A methionine at the very start of the target chain was the one residue of the site touched by both chains of the starting antibody Fv. The target was a MoaD/ThiS family protein from Bacteroidota. All structures and binding effects described here were predicted, and none was measured.

Target sequence: MMEIRLMSYGGLTDITGSDALGFAIPQQAFTVAKFKSLLLARYPALEGKTFRIAVNERFVEGEFEVGSGDNVALIPPFSGG

Starting Fv: VH: QVQLVQSGAEVKKPGSSVKVSCKASGGTINVLTISWVRQAPGQGLEWMGWILSILDITNYAQKFQGRVIITADESSNTAYMELNSLKSEDTAVYYCAKVREDESGNVIYIFHNALDIWGQGTMVTVSS VL: DIVLTQTPLSLPVSLGDQASISCRSSQSLLNSLGITFLHWYLQKPGQSPKLLIYKVSNRASGVPDRFSGSGSGTDFTLKISRVEAEDLGVYFCSQDTDSSPPTFGAGTKLELK

The two are predicted to dock like this:
């Protein structure tokens, strides 16, 4: 079983229900854009939220590929504090 | 509640192809993992492949690799299984089924899980 | 591929009996995440299979509590505490472990004596 770990920060944790969540997924790689589409379909409350996506602690664009063992983080903007 | 409704029975000749449809309601086909399973008369169940189209991923059982094509169409909310170069041993009821989505230990399983919603089945008869 | 061997292949019962069906796998079904993906389905005559038990022991929605599943490693059991007429049909175990394609047992026909 292949796993991607989803880390949610700030108010995004309330939407996903956990600050750390695994997704058991196929061994095939797929793009961050496709994974984001899956997340938006699963968690509709993410629609309209502002956040950046990091893979293994690096911010990435939608065409970046993710796969087994990767950590994906949903990082909201800092709002002062 | 997700429901899966399949196309009607088909009678085919050897060497031809069949394309079985599986229309979803109560859910969006592209975010469901749809598995295809067949059952020859008086026989057990045989997995053929699955699709999770939002990730653009398909997987086929080795036995069917090269003969089966599994697709999904978001606009019609329908998955399809096409089996080519039909032989008499392909006579079977073909099922589509949704993979159960659940979690354990903070891991969500979107495939490699039980099949919790099944279509009604489509009988495909291959004879001369 | 992982082979699932069900015993018995035919199980004649009277209504009200306890029934027990065995599923043995050719290798451990414990996956790399520590979860056992062993499932049970019932197929009544003329119907598609229906999920009864998932991940060894969890009853699917709407499944009566007279159905229970147990086991670990390679040995698994489905029990029906008091067989009712609606329970008759063919029971399949299945696995979906990340080291193998999904496979099914050959089935156990639960039928009246």
């Amino acid at each position: 079983m292949m796993e991607i770990r989803l880390m949610s920060y700030g108010g995004l944790t309330d939407i996903t229900g956990s600050d750390a969540l695994g997704f058991a997924i196929p061994q095939q790689a797929f793009t961050v854009a496709k994974f984001k589409s899956l997340l938006l379909a699963r968690y509709p409350a993410l629609e309209g939220k502002t956040f950046r996506i990091a893979v293994n602690e690096r911010f990435v664009e939608g065409e970046f590929e993710v796969g087994s063992g990767d950590n994906v983080a949903l990082i909201p903007p800092f709002s002062g504090g | 509640q997700v429901q899966l409704v399949q196309s009607g029975a088909e009678v085919k000749k050897p060497g031809s192809s069949v394309k079985v449809s599986c229309k979803a309601s109560g859910g969006t086909i592209n975010v469901l993992t749809i598995s295809w399973v067949r059952q020859a008369p008086g026989q057990g169940l045989e997995w053929m492949g699955w699709i999770l189209s939002i990730l653009d991923i398909t997987n086929y059982a080795q036995k069917f690799q090269g003969r089966v094509i599994i697709t999904a169409d978001e606009s019609s909310n329908t998955a399809y299984m096409e089996l080519n170069s039909l032989k008499s041993e392909d006579t079977a009821v073909y099922y589509c089924a949704k993979v159960r989505e659940d979690e354990s230990g903070n891991v969500i399983y979107i495939f490699h899980n039980a099949l919790d919603i099944w279509g009604q089945g489509t009988m495909v008869t291959v004879s001369s | 591929d992982i082979v699932l061997t069900q015993t018995p292949l035919s199980l004649p019962v009277s209504l009200g009996d306890q029934a027990s069906i065995s599923c043995r796998s050719s290798q451990s079904l414990l996956n790399s995440l520590g979860i056992t993906f062993l499932h049970w389905y019932l197929q009544k005559p003329g119907q598609s299979p229906k999920l009864l038990i998932y991940k060894v022991s969890n009853r699917a929605s709407g499944v009566p509590d007279r159905f229970s599943g147990s086991g670990s490693g390679t040995d698994f059991t489905l029990k029906i505490s008091r067989v009712e007429a609606e329970d008759l049909g063919v029971y399949f175990c299945s696995q979906d472990t990340d080291s193998s394609p999904p496979t099914f047992g050959a089935g156990t026909k639960l039928e009246l004596k």

Heavy and light chain residues carry the prefixes H: and L:, target residues carry none, and numbering is sequential along each chain. Beyond Met1, CDR-H3 ran along the target strand at Gly22 to Ala24, while CDR-H2 met the loop from Ile25 to Phe30 and the helix bearing Lys34 and Leu38.

## H:Ile57→Asp

H:Ile57→Asp rendered the binder far less potent in the prediction. The isoleucine, in CDR-H2, had rested against Pro26, Gln28 and Phe30, and the variant could not be placed reliably. A carboxylate was probably a poor match for this largely nonpolar loop surface.

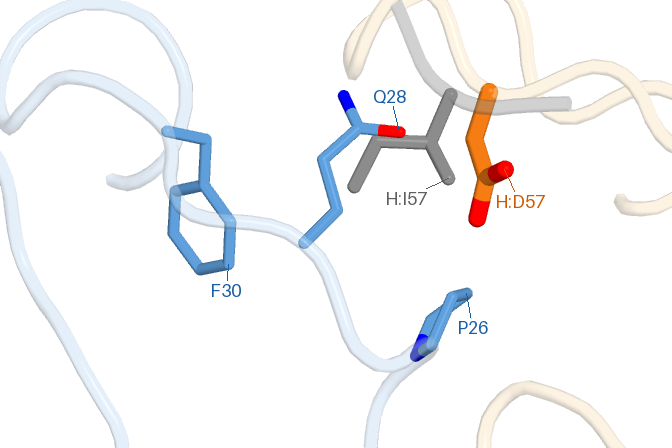
H:Ile57→Asp beside Pro26, Gln28 and Phe30, with the old side chain gray, the new one orange and target residues blue. Only one of the repeated predictions is pictured each time, with dashes for its possible hydrogen bonds; a bond that most other predictions lack is treated as absent in the text.

## H:Phe111→Arg

Predicted affinity for the H:Phe111→Arg variant stayed about the same, and the baseline was kept. The CDR-H3 phenylalanine had covered Ala24, Ile25 and Pro26, whereas arginine reached only Pro26. A new backbone hydrogen bond from H:Ile110 to Ala24 and a contact between H:Leu55 and Ile25 may have offset the loss.

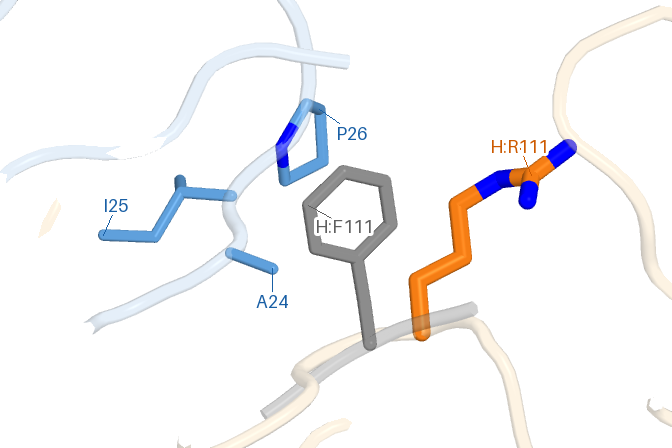
H:Phe111→Arg with Ala24, Ile25 and Pro26.

## H:Leu55→Ile + H:Asn106→Phe

Adding H:Leu55→Ile + H:Asn106→Phe made no real difference to expected binding, and neither was retained. In CDR-H2, isoleucine kept the leucine's contacts with Phe30 and Lys34 but lost Leu38. In CDR-H3, H:Phe106 preserved the hydrogen bond to Gly22, a main-chain interaction that needs no particular side chain.

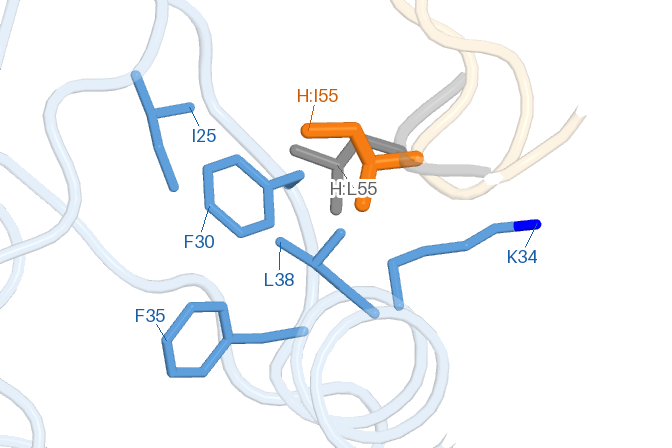
H:Leu55→Ile among Ile25, Phe30, Lys34 and Leu38.

## H:Tyr109→Phe

Computed affinity after H:Tyr109→Phe stood above that of the baseline, and the mutation was carried forward. Both rings lay against Met1 and Ala24, so the hydroxyl may have been unhelpful beside these nonpolar partners. Elsewhere, H:Leu55 picked up Ile25 and H:Thr58 lost its backbone hydrogen bond to Gln28, leaving no clear explanation in the contacts.

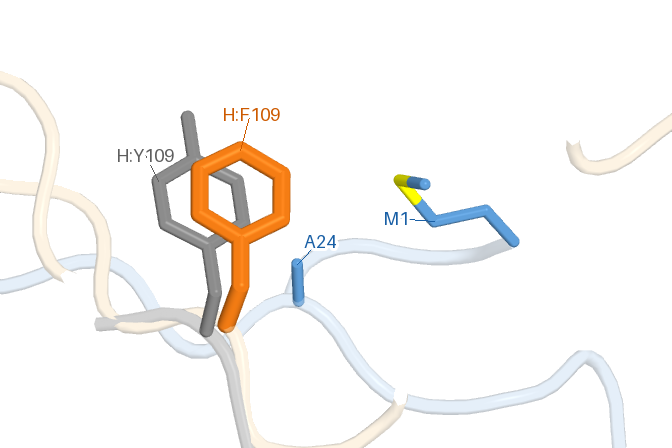
H:Tyr109→Phe next to Met1 and Ala24.

## H:Phe109→Trp + H:Phe111→Met

H:Phe109→Trp + H:Phe111→Met left the modelled binder less potent, and the pair was dropped. Tryptophan still touched Met1 and Ala24. Methionine held Ile25 and Pro26 but gave up Met1 and Ala24, which H:Phe111 reached in this baseline. Either the bulkier indole or the lost ring could have been responsible.

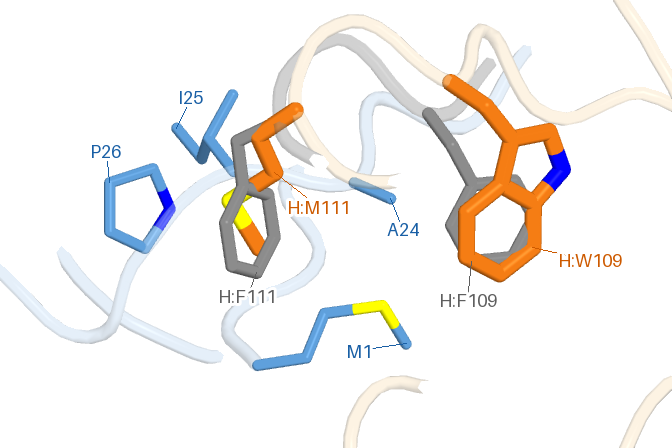
H:Phe109→Trp + H:Phe111→Met against Met1, Ala24, Ile25 and Pro26.

## H:Leu55→Trp

Predicted affinity for the H:Leu55→Trp variant went down. Tryptophan kept the leucine's partners, Ile25, Phe30, Lys34 and Leu38, and added a hydrogen bond to the Lys34 backbone. However, H:Trp50 came away from Pro26, and H:Ile54 from Ser37 and Leu38, suggesting that the large ring was accommodated at its neighbours' expense.

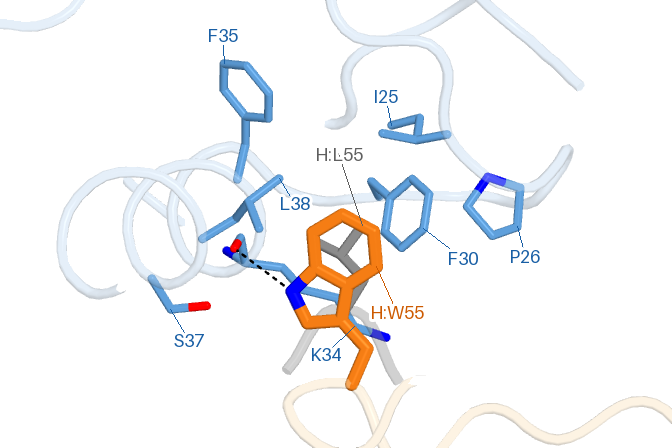
H:Leu55→Trp surrounded by Ile25, Phe30, Lys34 and Leu38.

## H:Glu103→Gln + H:Ile108→Val

With H:Glu103→Gln + H:Ile108→Val added to CDR-H3, binding was expected to be tighter, and both entered the baseline. The glutamate had made no stable target contact, but glutamine hydrogen-bonded to Arg42. Valine lost Leu21 while keeping Phe23, Arg42 and the backbone bonds to Gly22 and Ala24, consistent with the liking of β-branched residues for strands. H:Ile110 also gained Leu38, although some other nonpolar contacts lapsed. The gain could not be assigned to either mutation alone.

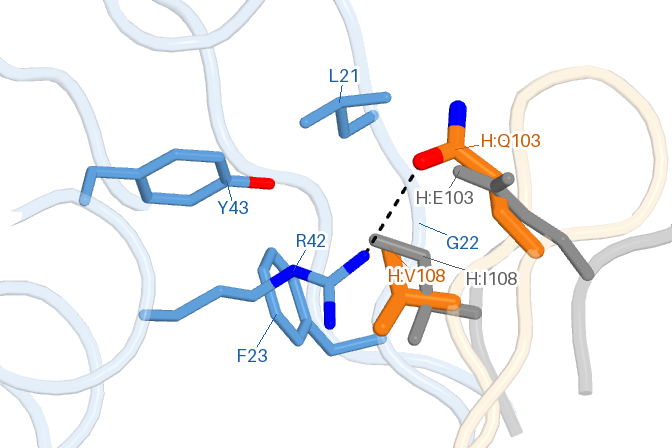
H:Glu103→Gln + H:Ile108→Val near Leu21, Gly22, Phe23 and Arg42.

## H:Phe111→Lys

Modelled affinity after H:Phe111→Lys fell below that of the baseline. Lysine kept Pro26 and lost Ile25, while H:Ile110 gained a backbone bond to Ala24. Arginine had done much the same in an earlier background with no evident cost, so neither charge nor these contacts fully explained the drop.

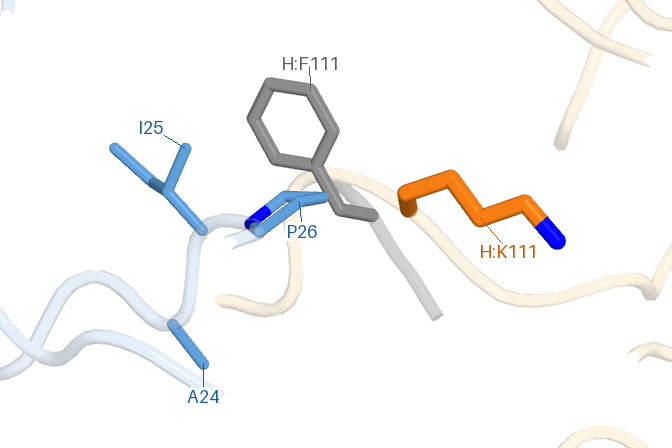
H:Phe111→Lys with Ala24, Ile25 and Pro26.

## H:Asp56→Gln

H:Asp56→Gln rendered the binder less potent, as computed. This CDR-H2 aspartate had formed a salt bridge with Lys34 on the helix. Glutamine stayed against the lysine and hydrogen-bonded to it, but a neutral amide was apparently an inadequate substitute for the charge.

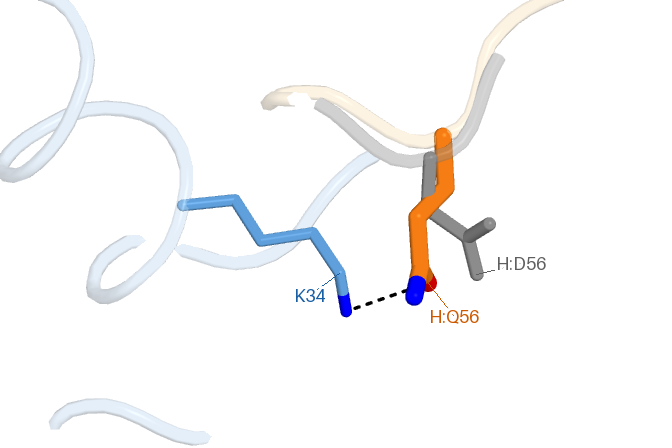
H:Asp56→Gln facing Lys34.

## H:Leu55→Asn + H:Asn106→Met

Predicted affinity for the H:Leu55→Asn + H:Asn106→Met variant dropped steeply. Asparagine remained by Phe30 and Lys34 but lost Leu38, and the adjacent H:Asp56 lost its salt bridge. H:Met106 kept the backbone bond to Gly22. Since isoleucine had also given up Leu38 in a tolerated variant, the polar amide and broken ion pair were likelier causes, though the methionine could have contributed.

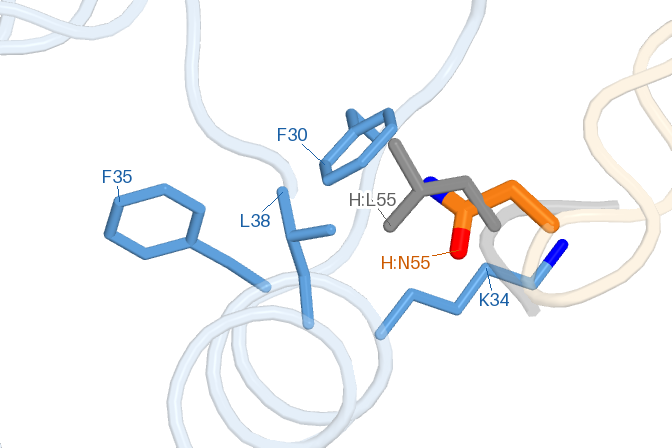
H:Leu55→Asn beside Phe30, Lys34 and Leu38.

## H:Val107→Ser + H:Ile110→Ser

Introducing H:Val107→Ser + H:Ile110→Ser was expected to make binding much weaker. The valine had only grazed Glu3, Gly22 and Ala24, while the isoleucine leaned on Leu38. No trustworthy binding mode emerged. Two small polar residues may have removed hydrophobic cover or loosened the strand-like stretch of CDR-H3, and their effects were not separated.

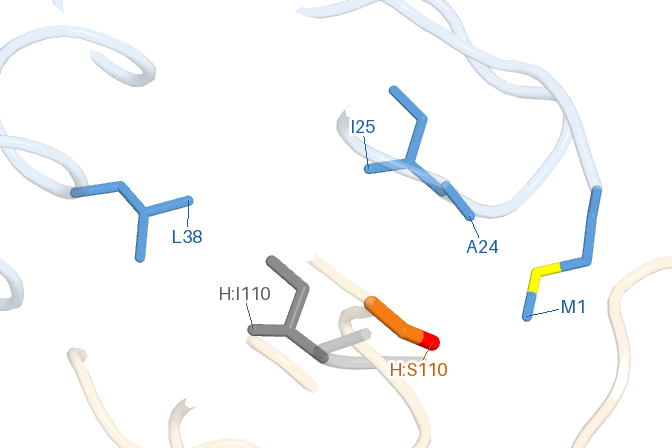
H:Ile110→Ser near Met1, Ala24, Ile25 and Leu38.

## H:Val108→Lys

Computed affinity after H:Val108→Lys stood far below that of the baseline. Valine had sat against Phe23 and Arg42, with its backbone paired to Gly22 and Ala24, and the position of the lysine variant was uncertain. A long cation probably suited neither the aromatic ring nor the like-charged arginine, where isoleucine and valine had both fitted.

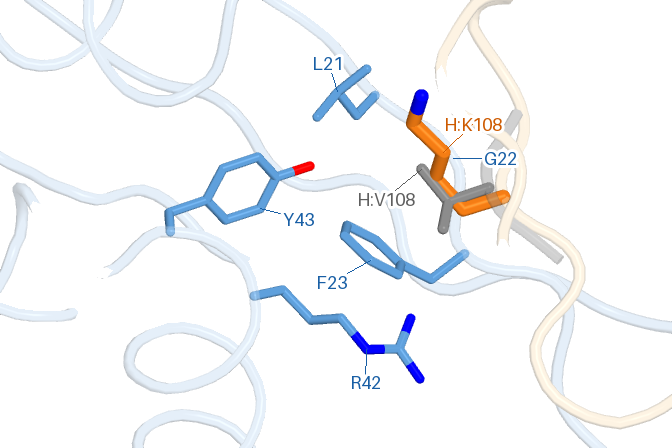
H:Val108→Lys near Leu21, Gly22, Phe23 and Arg42.

## H:Leu55→Arg + L:Asp98→Ala

H:Leu55→Arg + L:Asp98→Ala greatly reduced the binder's predicted potency. The leucine had nestled against Phe30, Lys34 and Leu38, and the CDR-L3 aspartate had touched Met1 and hydrogen-bonded to its backbone. The variant gave no dependable complex. Arginine would bring positive charge into a greasy site beside Lys34, and alanine cannot make the side-chain hydrogen bond, so either might have hurt.

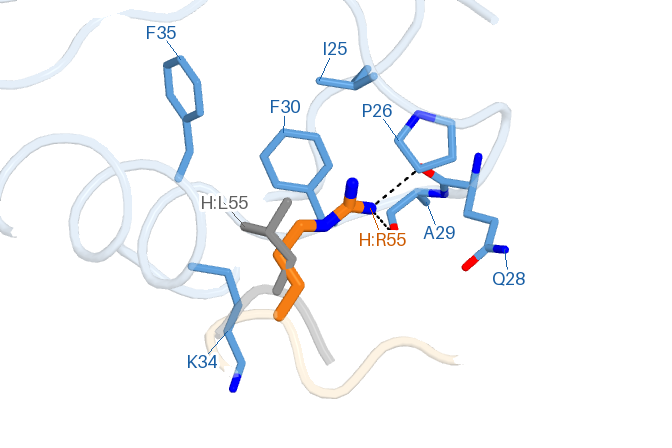
H:Leu55→Arg near Ile25, Pro26, Phe30 and Lys34.

## L:Leu33→Ile

Predicted affinity for the L:Leu33→Ile variant was essentially unchanged, so leucine stayed. Both isomers touched Met1 from CDR-L1, and the flexible methionine seemed indifferent to where its partner branched.

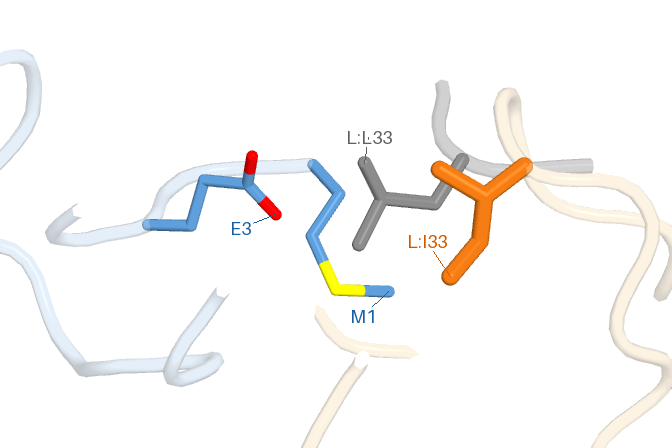
L:Leu33→Ile with Met1 and Glu3.

## H:Leu55→Phe

Putting H:Leu55→Phe into the binder was expected to weaken binding. The ring kept Phe30, Lys34 and Leu38 and added Ile25, and the residue's backbone bonded to Gln28. Other nonpolar contacts appeared too, although H:Asp56 no longer lay snugly against Lys34. The contacts alone did not account for the decline, but together with tryptophan it suggested that an aromatic was too bulky here.

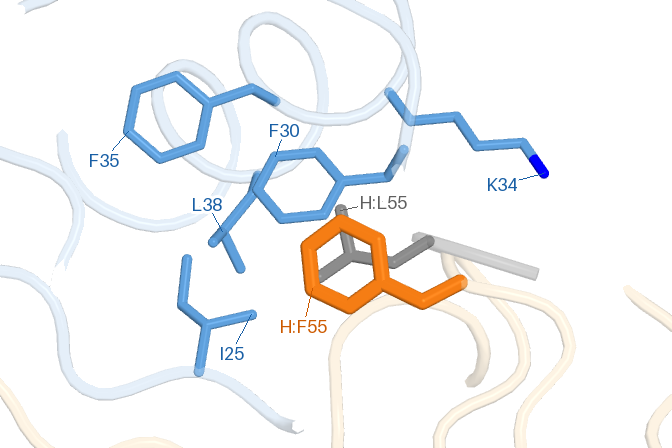
H:Leu55→Phe among Ile25, Phe30, Lys34 and Leu38.

## H:Thr58→Ile

Modelled affinity after H:Thr58→Ile rose above that of the baseline, and the mutation was kept. Threonine and isoleucine alike merely brushed Gln28. H:Leu55 regained Ile25, while H:Trp50, H:Asp56 and H:Ile110 lost close contact with Pro26, Lys34 and Leu38, respectively. With no direct contact to explain it, the benefit may have come from how CDR-H2 was held.

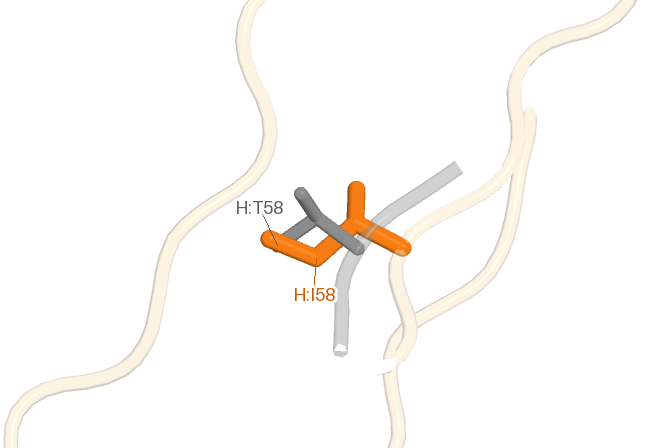
H:Thr58→Ile, with no target residue close enough to be drawn.

## H:Ile54→Tyr

H:Ile54→Tyr rendered the binder much less potent in the model. The CDR-H2 isoleucine had lain on the helix at Ser37 and Leu38, and the variant could not be positioned with confidence. A long, rigid phenol may have found no room against that face.

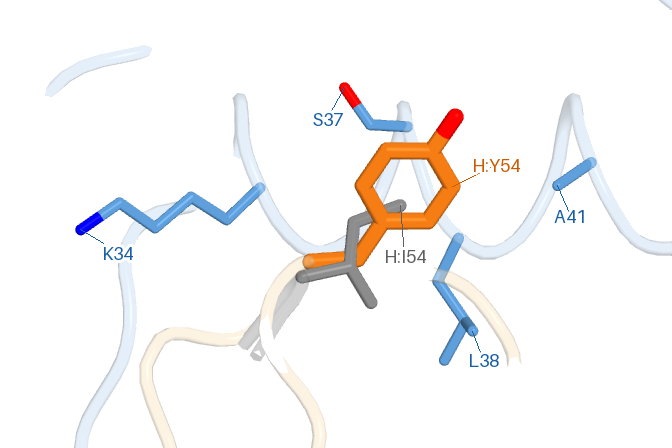
H:Ile54→Tyr against Lys34, Ser37, Leu38 and Ala41.

## The final design and the site

The best design carried H:Thr58→Ile + H:Glu103→Gln + H:Ile108→Val + H:Tyr109→Phe. Its predicted binding was far better than that of the starting Fv, although its modelled interface was only moderately certain.

Final Fv: VH: QVQLVQSGAEVKKPGSSVKVSCKASGGTINVLTISWVRQAPGQGLEWMGWILSILDIINYAQKFQGRVIITADESSNTAYMELNSLKSEDTAVYYCAKVREDQSGNVVFIFHNALDIWGQGTMVTVSS VL: DIVLTQTPLSLPVSLGDQASISCRSSQSLLNSLGITFLHWYLQKPGQSPKLLIYKVSNRASGVPDRFSGSGSGTDFTLKISRVEAEDLGVYFCSQDTDSSPPTFGAGTKLELK

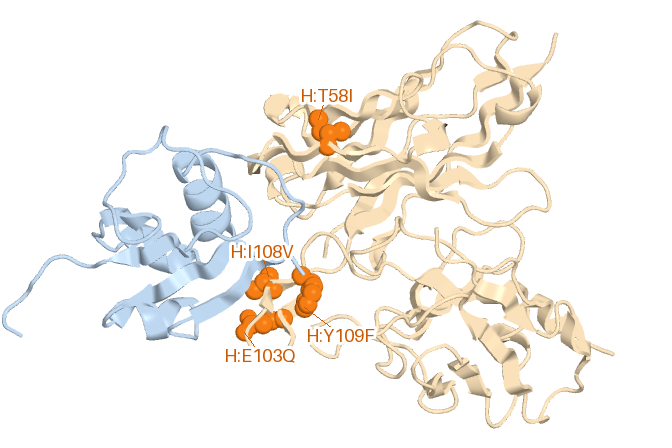
The whole final complex, with the target pale blue, the binder pale orange and side chains that differ from the start as orange spheres.

Along the target strand, the predictions favored CDR-H3 backbone pairing with Gly22 and Ala24, and a compact, branched hydrophobe at H:108 against Phe23 and Arg42. They preferred phenylalanine to tyrosine at H:109 by Ala24. Phenylalanine also suited H:111 over Ile25 and Pro26, though arginine was tolerated. On the loop and helix, they favored medium-sized aliphatic residues at H:54, H:55 and H:57, covering Ile25, Phe30 and Leu38, with isoleucine at H:58 apparently helping indirectly.

The favored designs kept acids opposite the helix's basic residues: H:Asp56 for Lys34, and the never-mutated H:Glu101 for Arg42. They also kept L:Asp98 by Met1. H:Gln103 helped, if at all, as one of a pair, and its bond to Arg42 was absent from the final model.

The predictions argued against aromatics at H:54 and H:55, aspartate at H:57, lysine at H:108 or H:111, and neutralizing H:Asp56. Less certainly, because the mutations came in pairs, they disfavored polar or charged residues at H:55 and serines at H:107 and H:110. Overall, they favored modestly sized hydrophobes with matching charges alongside, and extra bulk was not rewarded even when it made new contacts.